The target is an AB hydrolase-1 domain-containing protein from an uncultured Caudovirales phage, and this sequence may be just one domain of it: MLLVYIHGASATSESFNYIRQHFTEYENIVINYDSRNGFEKNLADMRYQLNKYHSIFFICHSLGGIYALHLADELKDKVIGAVTLSTPYGGAEVADVAKYFLPYSRLLKDIGPSSWAMRHAASIHIPHKWINIVTTKGSSPWVPQPNDGVVTIASQKTRADIMELIELDYNHYEIVLSDQVVGIIRDRILSSP

The starting minibinder has 63 residues: MTYREKLEEFLDAVRAQYEALREEEERRNRGRPNPVLRAEIEFYAELIFELEQELAKVKREEQ

Modelled complex:
Amino acid sequence: MLLVYIHGASATSESFNYIRQHFTEYENIVINYDSRNGFEKNLADMRYQLNKYHSIFFICHSLGGIYALHLADELKDKVIGAVTLSTPYGGAEVADVAKYFLPYSRLLKDIGPSSWAMRHAASIHIPHKWINIVTTKGSSPWVPQPNDGVVTIASQKTRADIMELIELDYNHYEIVLSDQVVGIIRDRILSSP
Amino acid sequence: MTYREKLEEFLDAVRAQYEALREEEERRNRGRPNPVLRAEIEFYAELIFELEQELAKVKREEQ
């Protein structure tokens, strides 16, 4: 089993420093990418890097889970499962507001509900058990719906048709330091074929 | 509301979130570092910068 870590927008591979310490018995790849380079370019680079591997298990945060879902569709049976954290499968609503004022931002175009990245991901079906950990603690001054401080709970729940949803009382950034997350990942890995 | 007024309102909201995240980080400095919180702070800092450039452009065009 190869653990593949994918961080969120504006973040780095350091997002997983805490979680990784608990899975040192597994070979791993920690993806590091610039979310401003464009979703399709980054996706192609990740696919090229991962195409030679098998038994891939994704551990992702936020936007990283969107990359993982696309990769699972493209890599087929090379991917065996995932745990994604706070991933907004319906898109980040703030991006649609922000791109009204900043229409040329590649990142804002990629993370909004209307983006190709989110709309294409909505059509993906996978044969594996996929977990999204839904973070429920937080508020945002521009999002009136229940949210984790960054993305809505509704956006995180968008793919309940193909995913197991586990709600945890954490915000968008606390979740990467959660011992409960470590336990969920371990249980999912140990139950994999 | 005018485009400029909507922009100012949104920029004020983004600034408020940025300051709240910075206060959160300072409160947590003695705890475990959180690289995702750092990344969120950097995201909003860049967003504020870009929105301020847009606002400056709008104000010049209104003259």

Its first two helices lie across a site that runs from the target's F101 and L107, past W142, to Y173. All structures and binding outcomes here come from computation, not experiment.

## Mutant 1: L7F+A39F

Should we expect L7F+A39F to leave binding intact or change it? The prediction changes greatly, for the worse. The binder's L7 rests on the target's F101, and its A39 on the target's A11. The mutant has no reliable modelled pose, so crowding by either new ring is only a guess.

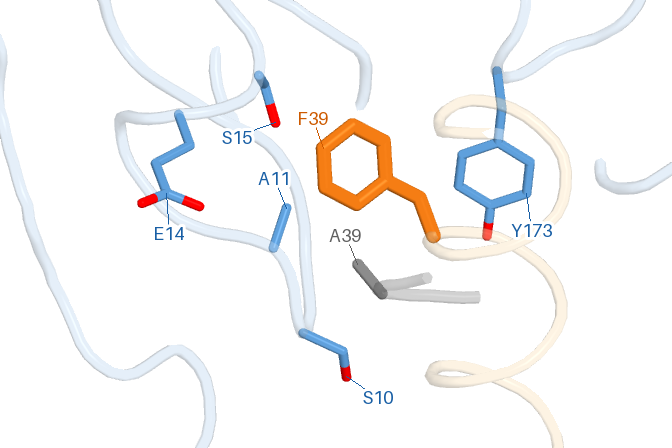
A39F near the target's S10, A11, E14, S15 and Y173, with the old side chain gray, the new one orange and target residues blue. The close-ups each come from a single predicted structure, whose polar contacts are dashed; the text goes by what most predictions agree on, which may be fewer bonds.

## Mutant 2: A20R

Is A20R predicted to bind worse than the parent sequence, the best design so far? No, they are comparable. Alanine makes no lasting contact, while arginine reaches the backbone of the target's S139. That hydrogen bond may barely repay the cost of immobilizing a flexible side chain.

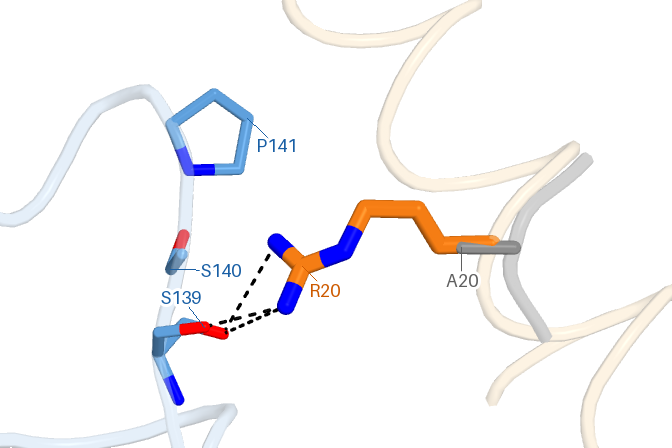
A20R beside the target's S139, S140 and P141.

## Mutant 3: K6V+F43Y

Does K6V+F43Y favor or disfavor predicted binding? It strongly disfavors it. Valine keeps the lysine's contact with the target's F101, and tyrosine keeps the target's L107 while adding S10. These contacts do not explain the drop, and either substitution could be responsible.

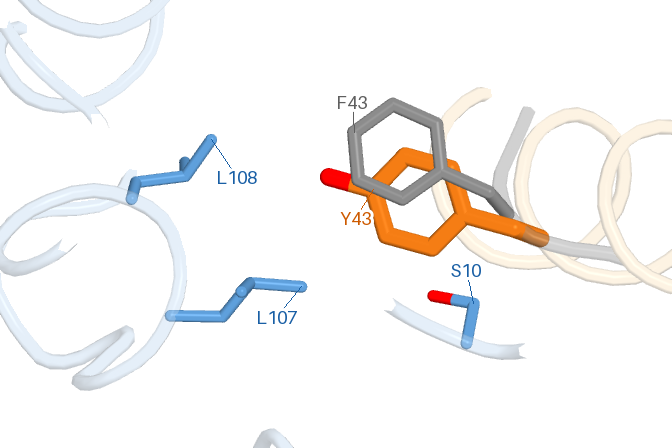
F43Y with the target's S10, L107 and L108.

## Mutant 4: Q17T

Would Q17T hold the target more firmly in the model? No, just as firmly. Glutamine lies against the target's P141 and W142 and hydrogen-bonds to the G149 backbone. The shorter threonine loses that bond and only grazes the two rings, while the binder's F43 gains the target's L108 and I111. The bond appears dispensable.

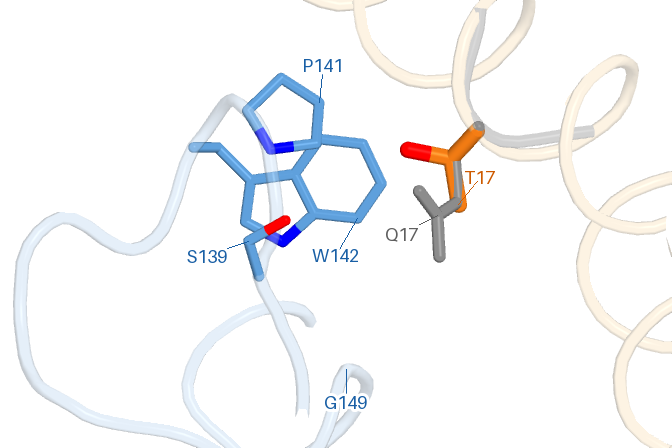
Q17T near the target's S139, P141, W142 and G149.

## Mutant 5: E40I

Is E40I expected to preserve binding or alter it? It alters it for the better, and becomes the parent sequence. Isoleucine retains the glutamate's contact with the target's Y173 and adds V150, while the binder's F43 gains the target's I111. A hydrocarbon side chain probably suits this spot because it fits against both neighbors without burying a charge.

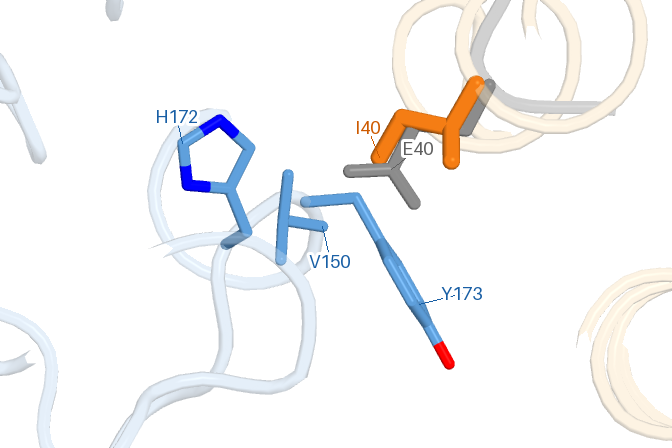
E40I among the target's V150, H172 and Y173.

## Mutant 6: Y3L+V36S

Is Y3L+V36S a worse predicted binder than the new parent sequence? Yes, worse. Leucine touches the target's Y100 and F101, as tyrosine did. Serine keeps the valine's contacts with the target's Y173 and V176 but loses S15 and H61. Removing an aromatic ring or putting a hydroxyl in a nonpolar spot could each carry a cost.

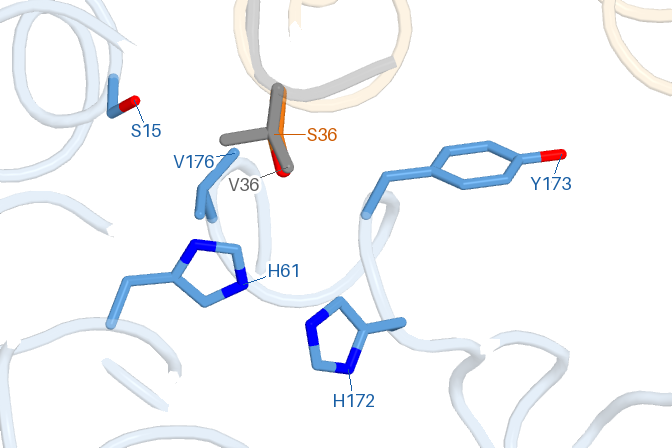
V36S with the target's S15, H61, H172, Y173 and V176.

## Mutant 7: Y44R+E46H

Does Y44R+E46H help or hinder computed binding? Neither, it seems. Arginine takes over the tyrosine's contact with the target's W142, plausibly because it too can lie flat on a ring. Histidine gives up the glutamate's salt bridge to the target's R36, and the binder's F43 loses the target's I111. The salt bridge looks inessential, although opposing effects could cancel.

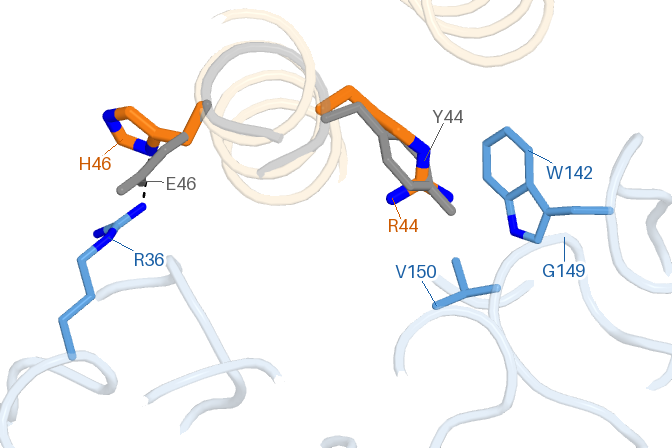
Y44R+E46H near the target's R36, W142, G149 and V150.

## Mutant 8: N34V+F43I

Might N34V+F43I leave the target more firmly bound? No, the predicted hold is about the same. Valine loses the asparagine's contacts with the target's Y173 and L177, including a backbone hydrogen bond. Isoleucine keeps the target's L107 and trades I111 for A9 and S10. There may be compensation elsewhere, as the binder's E24, A39 and E46 gain interactions with the target's Y173, S10 and L107, respectively.

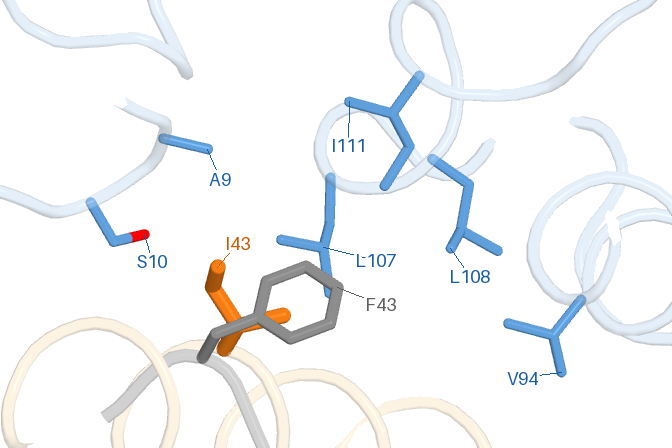
F43I among the target's A9, S10, V94, L107, L108 and I111.

## Mutant 9: Y3L+F43Y

Should we expect binding to stay the same with Y3L+F43Y? No, it is predicted to weaken. Leucine again keeps the target's Y100 and F101, while the new tyrosine keeps L107 but exchanges I111 for S10. The binder's I40 also loses the target's V150, and its L51 loses F101, suggesting looser packing along the second helix. Each substitution has appeared in another weaker pair, so neither can be singled out.

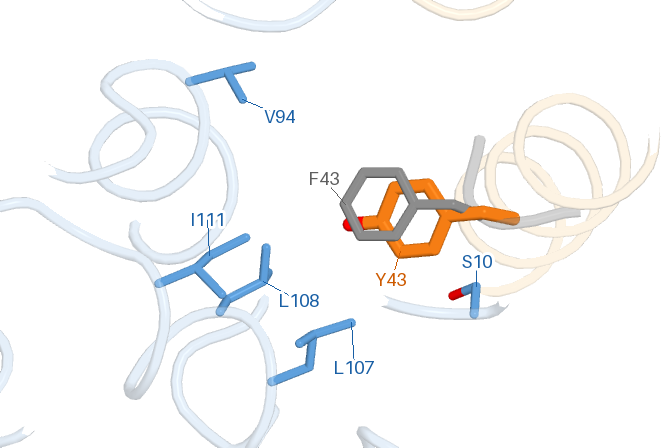
F43Y beside the target's S10, V94, L107, L108 and I111.

## Mutant 10: V36A+A39G

Is V36A+A39G modelled to bind worse than the parent sequence? No, it is better, and both substitutions carry forward alongside E40I. Alanine keeps the target's Y173 and V176 but gives up S15 and H61, as serine did, so that loss alone probably does not explain mutant 6. Glycine only brushes the target's A9, S10 and A11, where alanine rested on A11.

Elsewhere, the binder's R32 hydrogen-bonds to the target's L177 backbone, its E50 hydrogen-bonds to S105, and its E46 meets L107. Less bulk may let the helix settle into a better position, though the credit belongs to the pair.

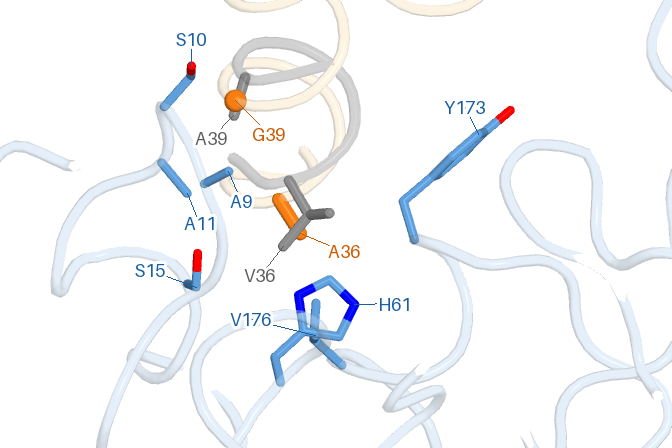
V36A+A39G with the target's A9, S10, A11, S15, H61, Y173 and V176.

## Mutant 11: F43N

Does F43N favor or disfavor binding in the prediction? It disfavors it. Asparagine hydrogen-bonds to the target's S10 and A9 backbone but abandons the phenylalanine's partners, L107 and I111. The new bonds apparently cannot replace nonpolar packing, which fits the tolerance of isoleucine here in mutant 8.

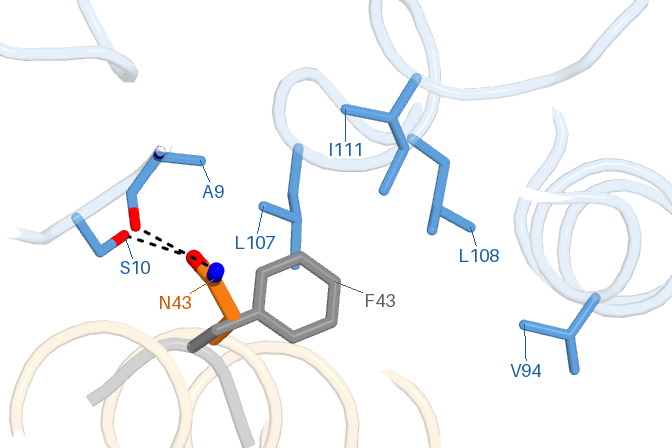
F43N near the target's A9, S10, V94, L107, L108 and I111.

## Mutant 12: L7F+F43Y

Could L7F+F43Y tighten the computed hold on the target? No, it loosens it greatly. Phenylalanine keeps the leucine's contact with the target's F101, and tyrosine adds V94 to L107 and I111. The binder's E54 gains the target's L102, but its L51 loses F101 and its R32 loses the bond to L177. Extra bulk or a poorly accommodated hydroxyl may shift the binder, though neither substitution is tested alone.

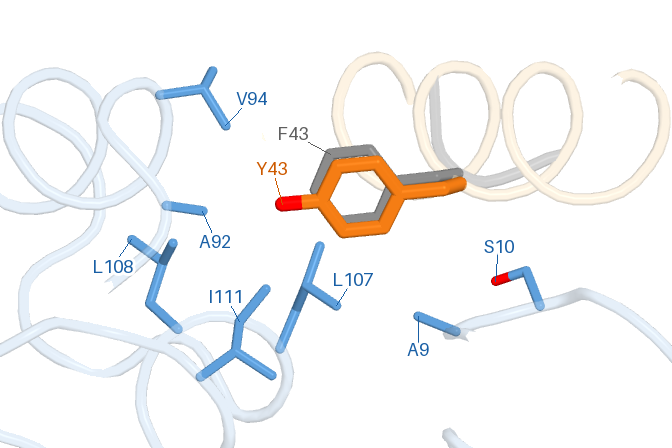
F43Y among the target's A9, S10, A92, V94, L107, L108 and I111.

## Mutant 13: A20R

Should we expect A20R to preserve or change binding in the current parent sequence? The prediction is essentially unchanged. Alanine has no stable partner, and this time arginine merely skims the target's P141, without bonding to S139. Position 20 seems peripheral in both backgrounds.

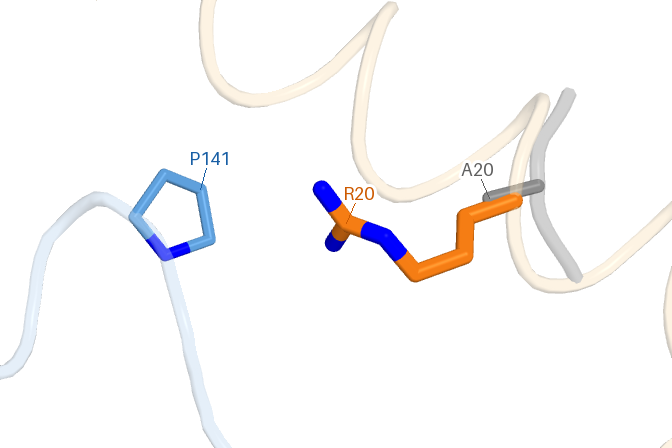
A20R next to the target's P141.

## Mutant 14: E9R+Q17T

Is E9R+Q17T predicted to bind worse? No, it is comparable to the parent sequence. Neither glutamate nor arginine at position 9 consistently reaches the target, which may be why reversing the charge is tolerated. Glutamine 17 now rests only on the target's W142, and threonine lightly touches that ring and P141.

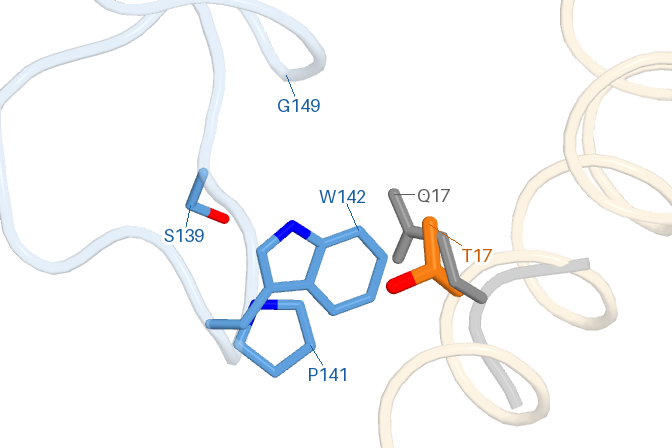
Q17T with the target's S139, P141, W142 and G149.

## Mutant 15: Q17T

Does Q17T alone help or hurt modelled binding in this background? Apparently neither. Threonine lies against the target's W142 just as glutamine does. Together with the earlier results, this suggests that the longer amide side chain is unnecessary.

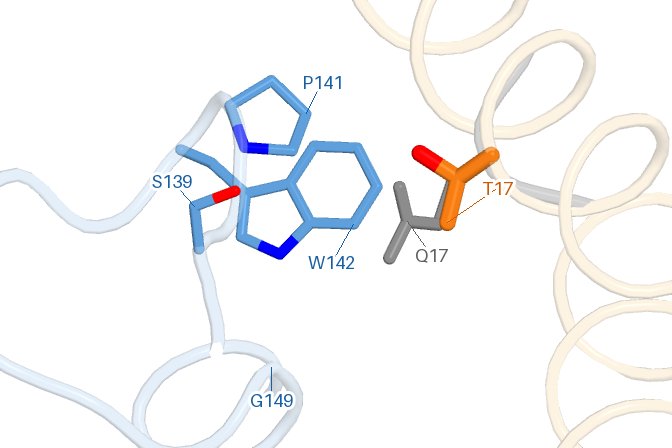
Q17T beside the target's S139, P141, W142 and G149.

## The design and its target

The best design is mutant 10, carrying V36A+A39G+E40I. It is predicted to bind far better than the start, with a confidently modelled interface: MTYREKLEEFLDAVRAQYEALREEEERRNRGRPNPALRGIIEFYAELIFELEQELAKVKREEQ

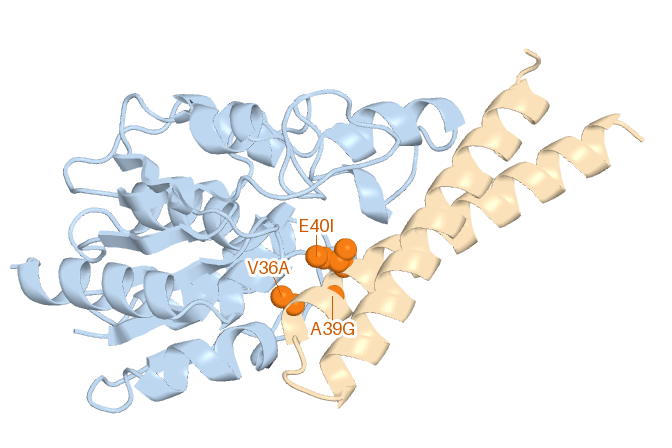
The final complex, with the target pale blue, the binder pale orange and side chains that differ from the start shown as orange spheres.

The predictions favor nonpolar packing along the binder's second helix: isoleucine at 40 against the target's V150 and Y173, and phenylalanine at 43 against L107 and I111. They also favor alanine at 36 together with glycine at 39, small residues facing the target's Y173 and V176 and its A9–A11 loop.

The binder's Y3, K6, L7, F10 and L51 surround the target's F101, while its F10, A13, V14, Q17 and Y44 cover W142. Its R28 forms a salt bridge with the target's E174, and its R32 and E50 add hydrogen bonds. Most of these positions are never varied alone, so their individual importance is uncertain. Binder positions 9, 17 and 20 tolerate the substitutions tried.

The predictions argue against glutamate at 40 and asparagine at 43. F43Y, L7F and Y3L also call for caution, since every mutant containing one has weaker predicted binding, always with a second substitution. Overall, the predictions favor well-fitted nonpolar side chains over added bulk or hydrogen bonds gained at the expense of packing.